The target is a colicin D immunity protein domain-containing protein from Nitrospira sp.

Target sequence: MNYRTQLMKRIEALLSGQCSVEEFRENYYYYFLEEVPDDALDDDELYFFGDIQEMLDQTADDLDEEHRKHGWMSNEEYIAWVRKDLEAFLMGKYDPSGKEK

Starting nanobody, numbered sequentially along the chain: QVQLVESGGGLVQAGGSLRLSCAASGRNLSIYGVGWFRQAPGKEREIVGAITRSARSTYYADSVRGRVTISRDYAQNTVYLQMNSLKPEDTAVYYCAASLGSIRYLLGGEEAYKYWGQGTQVTVSS

Predicted complex (target, then binder):
Amino acid sequence: MNYRTQLMKRIEALLSGQCSVEEFRENYYYYFLEEVPDDALDDDELYFFGDIQEMLDQTADDLDEEHRKHGWMSNEEYIAWVRKDLEAFLMGKYDPSGKEK
Amino acid sequence: QVQLVESGGGLVQAGGSLRLSCAASGRNLSIYGVGWFRQAPGKEREIVGAITRSARSTYYADSVRGRVTISRDYAQNTVYLQMNSLKPEDTAVYYCAASLGSIRYLLGGEEAYKYWGQGTQVTVSS
Repeated sequence: MNYRTQLMKRIEALLSGQCSVEEFRENYYYYFLEEVPDDALDDDELYFFGDIQEMLDQTADDLDEEHRKHGWMSNEEYIAWVRKDLEAFLMGKYDPSGKEK
Repeated sequence: QVQLVESGGGLVQAGGSLRLSCAASGRNLSIYGVGWFRQAPGKEREIVGAITRSARSTYYADSVRGRVTISRDYAQNTVYLQMNSLKPEDTAVYYCAASLGSIRYLLGGEEAYKYWGQGTQVTVSS
């Protein structure tokens, strides 16, 4: 089983519009947490794929000012964020700390 | 495989403070969220709090609300539990545990956590 390929397929389905964020939450979140052995990926892969699932907990369509203050994003913003992070990861420029440049 | 070792437990008077440490080896703890649990004599093990791998989200149980803070030191591969205003009811063995999940999953119970420390005893005298 190539777990990286399976995770990438799920992300690509989200970015292409083949699945909604809600479907992605069911298909990606639990797959990453319960099906993928953590020794099947290297640390950079675990950081990247882990960030994708972590931000889902701070994503919703109906955000108020308090959500925004705490870094929540809309579903549309999440998709854009995922696209940007994937691009960085594929180019070898992904920074797990996210803020150290 | 990550190995976790708790430290910092001991005997303290009510009203005192302790800082517990969860030191990791074998793998970088920053790929994991960490939960702190405790088990008092004759009671079931309960969550005290949790912190996500990025430290963007934390959770604290109502029983410790306002008295504990969880933080991470990425350079030392360690997560801390700062406990203030300790009460005799806080007497327990304290455990740290690691999981790949984010905050919702970290709150799903003990089964969400793959890796566990052996525990450190905290005793709060009246």

All structures and binding outcomes here come from computation, not from experiments.

## Round 1: R53Y

The binder's R53, in CDR2, hydrogen bonds to the backbone of target L46 and Y47 and rests against Y47 and G50. With R53Y, the binder is predicted to bind more loosely, so the starting sequence remains the working design. Tyrosine reaches target Y47, G50, D51 and E54, but it gives up those backbone bonds and a positive charge that probably suits this acidic surface.

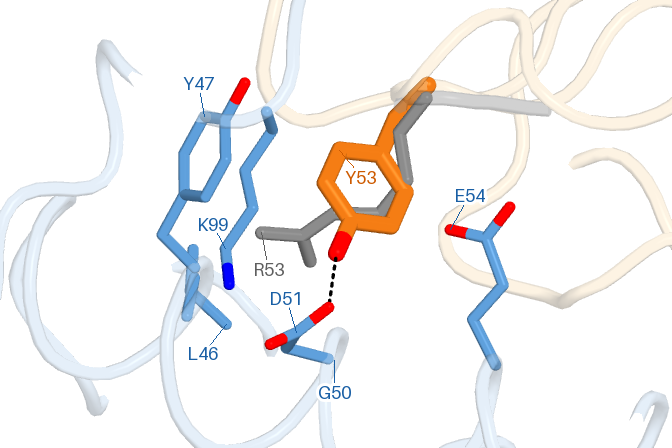
R53Y near target L46, Y47, D51 and E54, with the old side chain gray, the new one orange and target residues blue. The close-ups each come from a single predicted structure, whose polar contacts are dashed; the text follows the consensus of the predictions, so the two can differ.

## Round 2: L100W and S102H

In CDR3, L100 touches target D38 and L46, S102 contacts E54 and D57, and both backbones bond to Q53. Computationally, the binder carrying L100W and S102H compares very unfavorably with the working design. It cannot be placed reliably on the target. Crowding is plausible, though either replacement could be responsible.

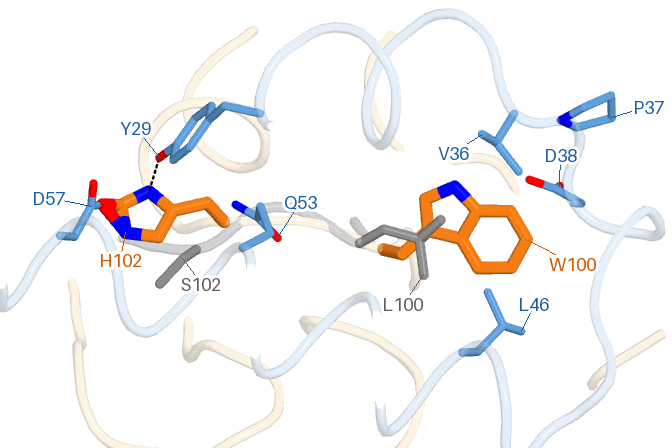
L100W and S102H near target D38, L46, Q53 and D57.

## Round 3: I31K and R53S

I31, in CDR1, lies against target L46 and Y47, whose backbones R53 also engages. Edited by I31K and R53S, the binder is expected to bind far less strongly. Again, no dependable docking emerges. Putting a charge at a hydrophobic contact and removing the arginine could each hurt.

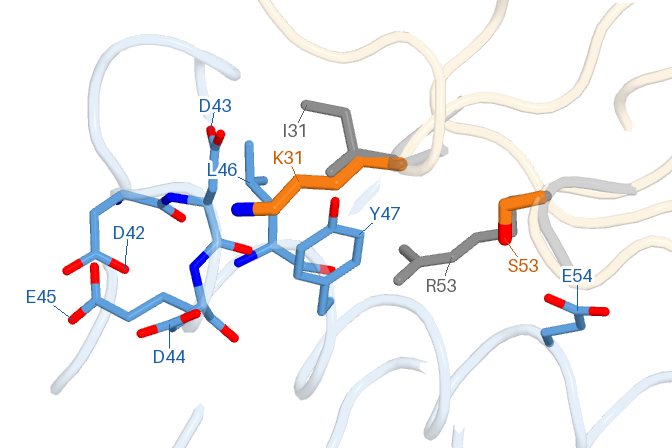
I31K and R53S, overlaid on the earlier design's pose, near target L46 and Y47.

## Round 4: S102G and Y105W

S102 contacts target Q53, E54 and D57, while Y105, also in CDR3, leans on Y29, L33 and E34 and hydrogen bonds to E34. Under S102G and Y105W, the predicted interface becomes much stronger, and this is the new working design.

Glycine keeps only the backbone bond to Q53. Tryptophan loses the E34 hydrogen bond but extends the contact to target Y30. The larger ring probably suits this aromatic patch, and glycine may let the loop settle closer, but their contributions cannot be separated.

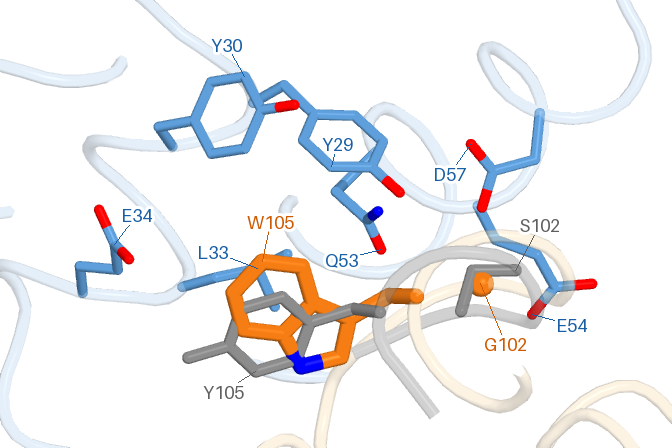
S102G and Y105W near target Y29, Y30, L33 and Q53.

## Round 5: G101L

G101, in CDR3, only grazes target L33 and Q53. Once G101L is introduced, modelled binding is far looser. Leucine makes no substantial contact, while binder L100 loses target F32 and binder Y32 loses its bond to D38. The loop probably needs glycine's small size or backbone freedom here.

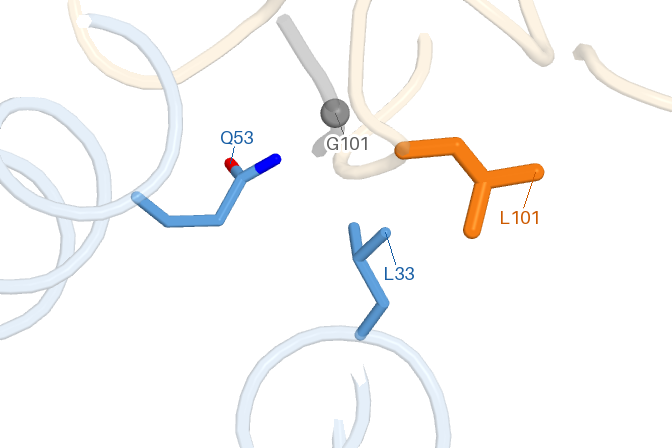
G101L beside target L33 and Q53.

## Round 6: S30R

S30, in CDR1, sits against target Y47. The binder carrying S30R compares favorably in predicted binding and becomes the working design. Arginine keeps the Y47 contact and adds a salt bridge to target E100. Its length and charge likely help by reaching the target's C-terminal tail.

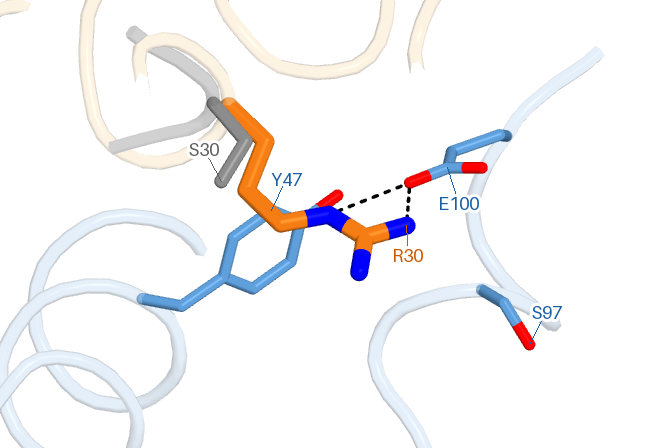
S30R near target Y47 and E100.

## Round 7: L100T

The binder's L100 now rests on target F32. With L100T, it should bind about as strongly in the model, and leucine stays. Threonine also touches F32, suggesting that a smaller side chain with a methyl group is enough.

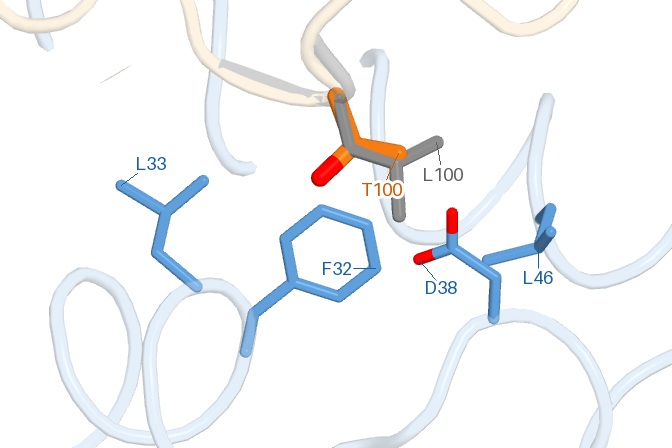
L100T near target F32, L33, D38 and L46.

## Round 8: R27G and G102D

R27, in CDR1, forms a salt bridge with target D43 and bonds to the backbone of D38 and L41. G102 bonds to Q53 through its backbone. Under R27G and G102D, the computed interface becomes much weaker.

G27 has no lasting contact. D102 hydrogen bonds to target Y29, but loses the Q53 bond and sits close to the like-charged D57. Repulsion and crowding are plausible, though this round cannot divide the blame.

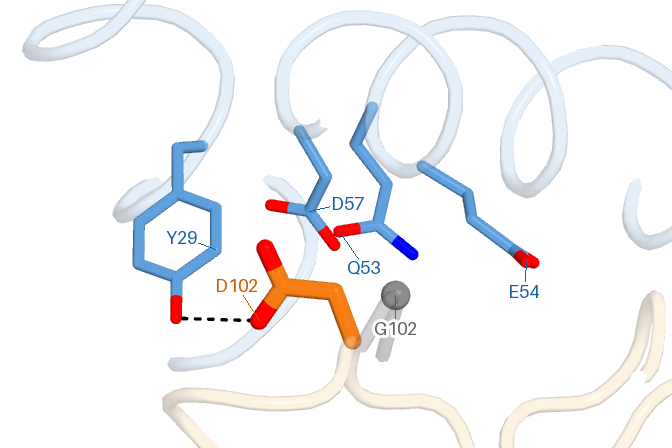
G102D near target Y29, Q53, E54 and D57.

## Round 9: I31A

I31 now touches target D43 and L46. Once I31A is adopted, the binder is predicted to bind more tightly, making this the working design. Alanine nestles against L46 and Y47, and neighboring binder R30 gains a salt bridge to target D51 and contacts with P96. Trimming the side chain may let CDR1 seat better.

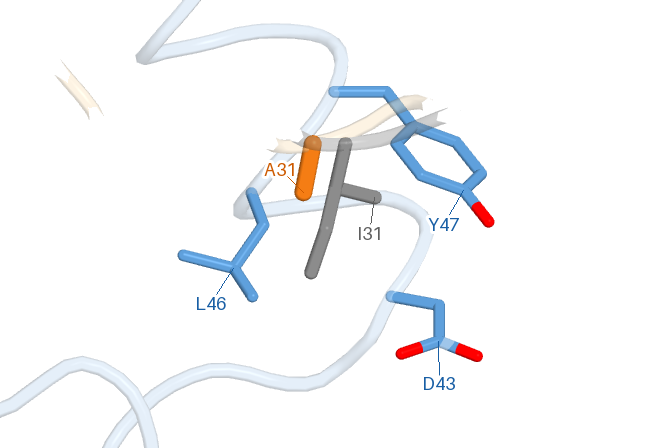
I31A near target D43, L46 and Y47.

## Round 10: R30K

R30 contacts target Y47 and P96 and forms salt bridges with D51 and E100. Computationally, R30K binds comparably to the working design, which keeps arginine. Lysine still touches Y47 but pairs with target D44 instead. With several acids in reach, a long positive side chain seems to matter more than its exact partner.

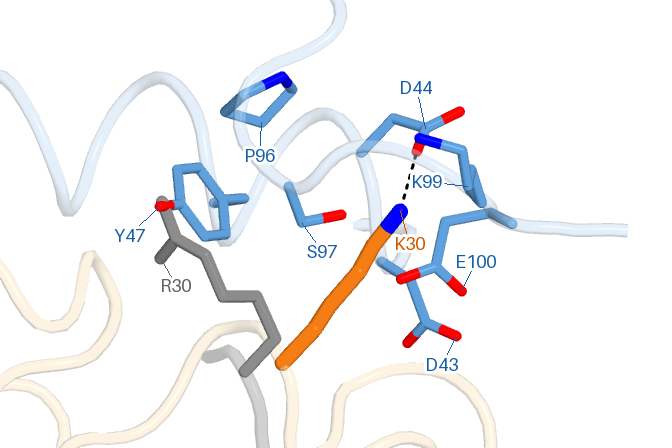
R30K near target D44, Y47, P96 and E100.

## Round 11: A55Y

A55, in CDR2, just brushes target K101. Edited by A55Y, the binder is expected to bind less strongly. Tyrosine merely skims target K99, while binder T52 loses its hydrogen bond to E54 and binder R53 trades its D51 salt bridge for E54. The ring apparently disturbs the loop for little return.

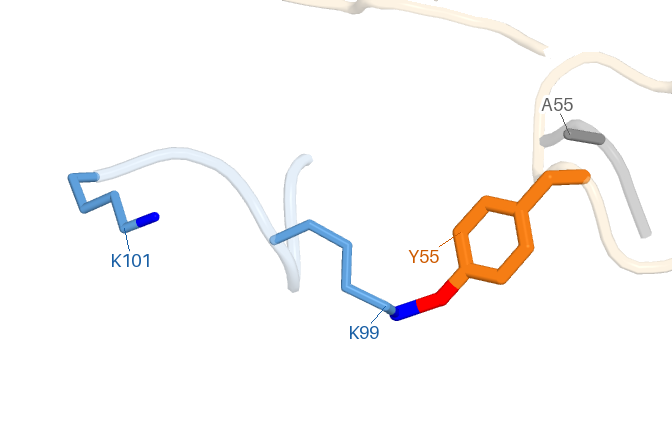
A55Y near target K99 and K101.

## Round 12: R56K and S57N

In CDR2, R56 bonds to the backbone of target K99, and S57 is at the fringe of Q58. Under R56K and S57N, the modelled interface is neither stronger nor weaker, and the pair is not kept. Lysine preserves the K99 bond and asparagine adds one to Q58, which may be too exposed to contribute much.

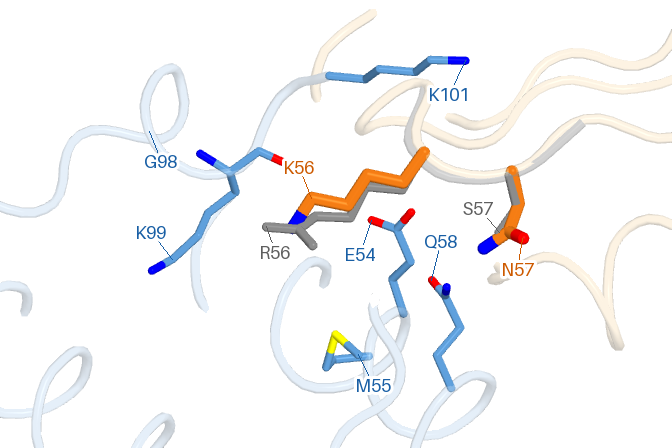
R56K and S57N near target Q58 and K99.

## Round 13: A31V and Y32S

A31 touches target L46 and Y47, and Y32, next along CDR1, hydrogen bonds to D38. With A31V and Y32S, predicted binding is about as before, so the working design stands. Valine contacts D43 and L46, serine has no persistent partner, and binder R30 lets go of D51 and P96. Binder R53 gains contacts with Y47, G50 and E54, which may compensate.

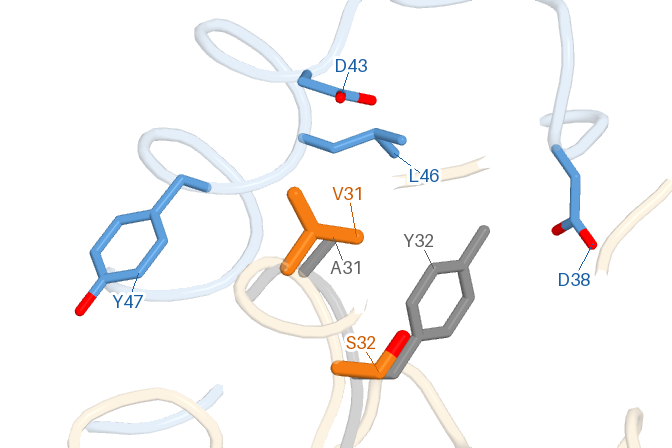
A31V and Y32S near target D38, D43, L46 and Y47.

## Round 14: T52A

T52, in CDR2, lies against target E54 and hydrogen bonds to it. The binder carrying T52A compares unfavorably in computed binding. Alanine hardly reaches E54, and although the backbones of binder R53 and S54 now bond to that glutamate, they apparently cannot replace the threonine hydroxyl.

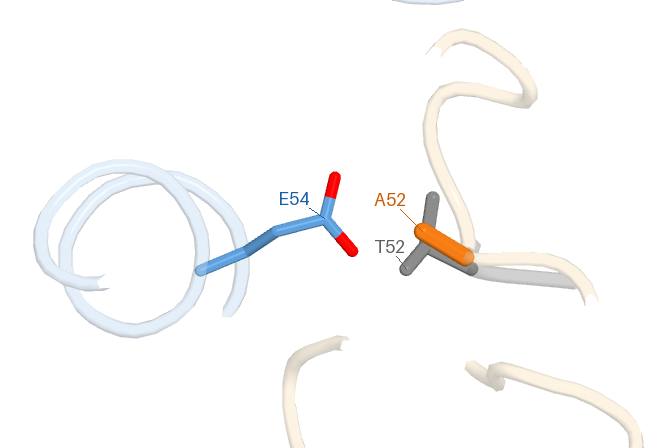
T52A beside target E54.

## Round 15: R27E

R27 engages target D43, L46 and the backbone of D38 and L41. With R27E, the binder is predicted to bind about as strongly, and arginine stays. Glutamate holds no regular contact, so the contacts don't explain the tie. Evidently R27 matters less than it appears to, which casts suspicion on G102D in round 8.

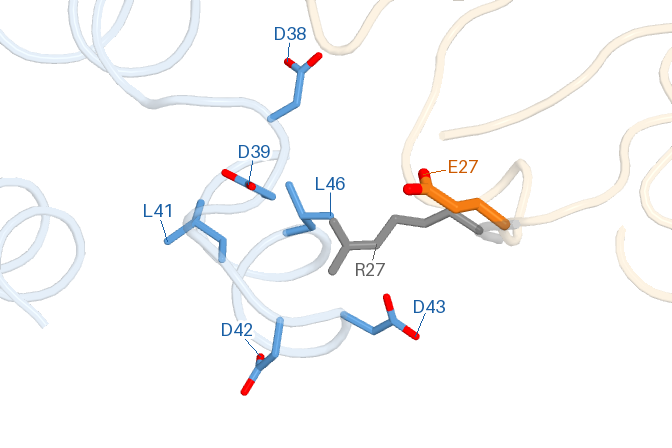
R27E near target D38, L41, D43 and L46.

## Round 16: G102V

G102 touches the target through its backbone bond to Q53. Under G102V, the predicted interface becomes much weaker. Valine presses against target Y29, Q53, E54 and D57, but the backbone bond disappears and binder T52 loses E54. Together with the histidine and aspartate variants, this suggests a space too tight for much more than the original serine.

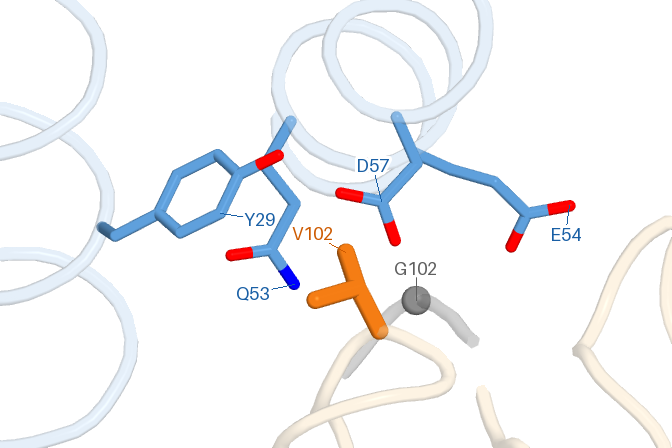
G102V among target Y29, Q53, E54 and D57.

## Round 17: L100Q

L100 rests against target F32 and D38. Once L100Q is introduced, modelled binding is looser. Glutamine keeps D38 but loses F32, and binder R30 and R53 lose salt bridges to E100 and D51, respectively. Since threonine retains F32 and is tolerated, a compact nonpolar contact there probably matters.

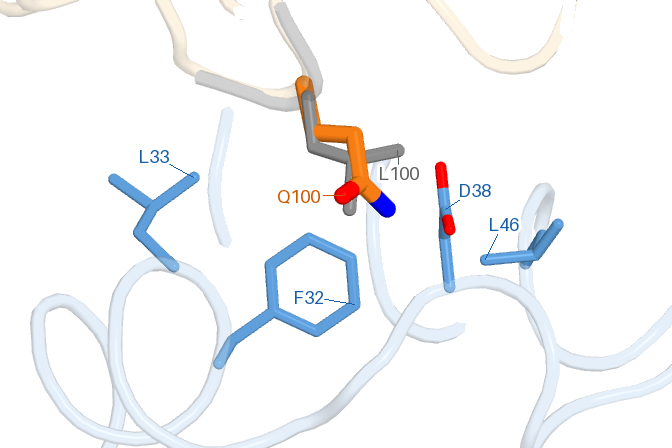
L100Q near target F32, L33, D38 and L46.

## Round 18: S54D

The binder's S54, in CDR2, hydrogen bonds to target E54 and pairs backbone to backbone with K101. Computationally, S54D compares unfavorably with the working design. Aspartate keeps the K101 bond and touches K99, but puts a negative charge beside E54, which loses its bond to binder T52. Repulsion is the likely cause.

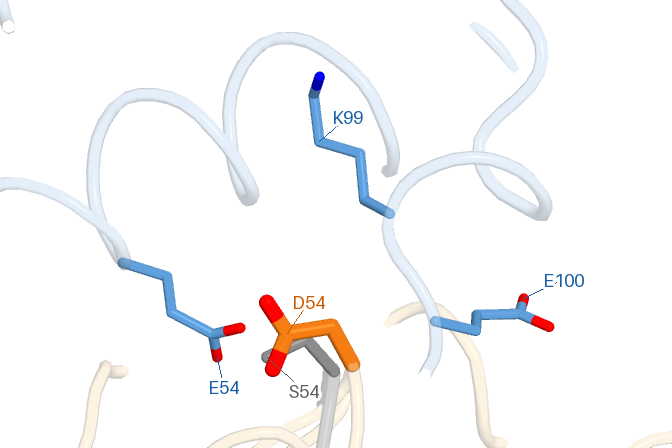
S54D near target E54, K99 and E100.

## What the predictions favor

The best design overall comes from round 9. It carries S30R, I31A, S102G and Y105W and is predicted to bind far better than the start, with a confidently modelled interface.

Final sequence: QVQLVESGGGLVQAGGSLRLSCAASGRNLRAYGVGWFRQAPGKEREIVGAITRSARSTYYADSVRGRVTISRDYAQNTVYLQMNSLKPEDTAVYYCAASLGGIRWLLGGEEAYKYWGQGTQVTVSS

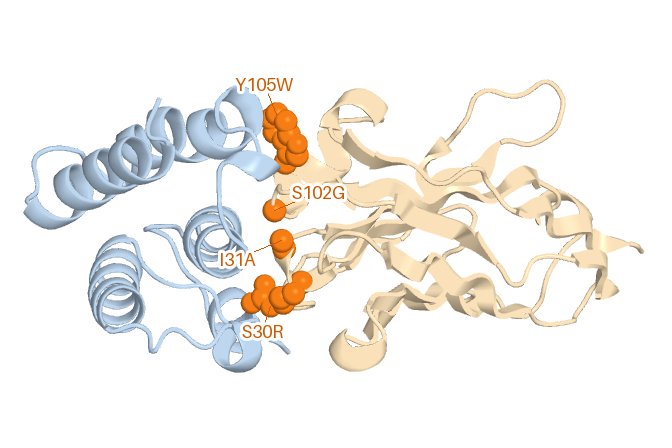
The final complex, with the target pale blue, the binder pale orange and the changed side chains as orange spheres.

In CDR3, the predictions favor glycine at 101 and 102, allowing a close approach to target Q53 and D57. They also favor tryptophan at 105 against target Y29, Y30, L33 and E34, although its gain is seen only together with G102. Position 100 suits leucine or threonine against target F32.

In CDR1, they favor arginine or lysine at 30, within reach of the acids around target Y47, and a small alanine at 31. Position 27 is more forgiving than its contacts suggest. In CDR2, they favor hydroxyls at 52 and 54 for target E54, arginine at 53 near target D51, and a small residue at 55.

The things to avoid are bulk at binder positions 55, 101 and 102, glutamine at 100, and negative charge next to target E54 or, probably, D57.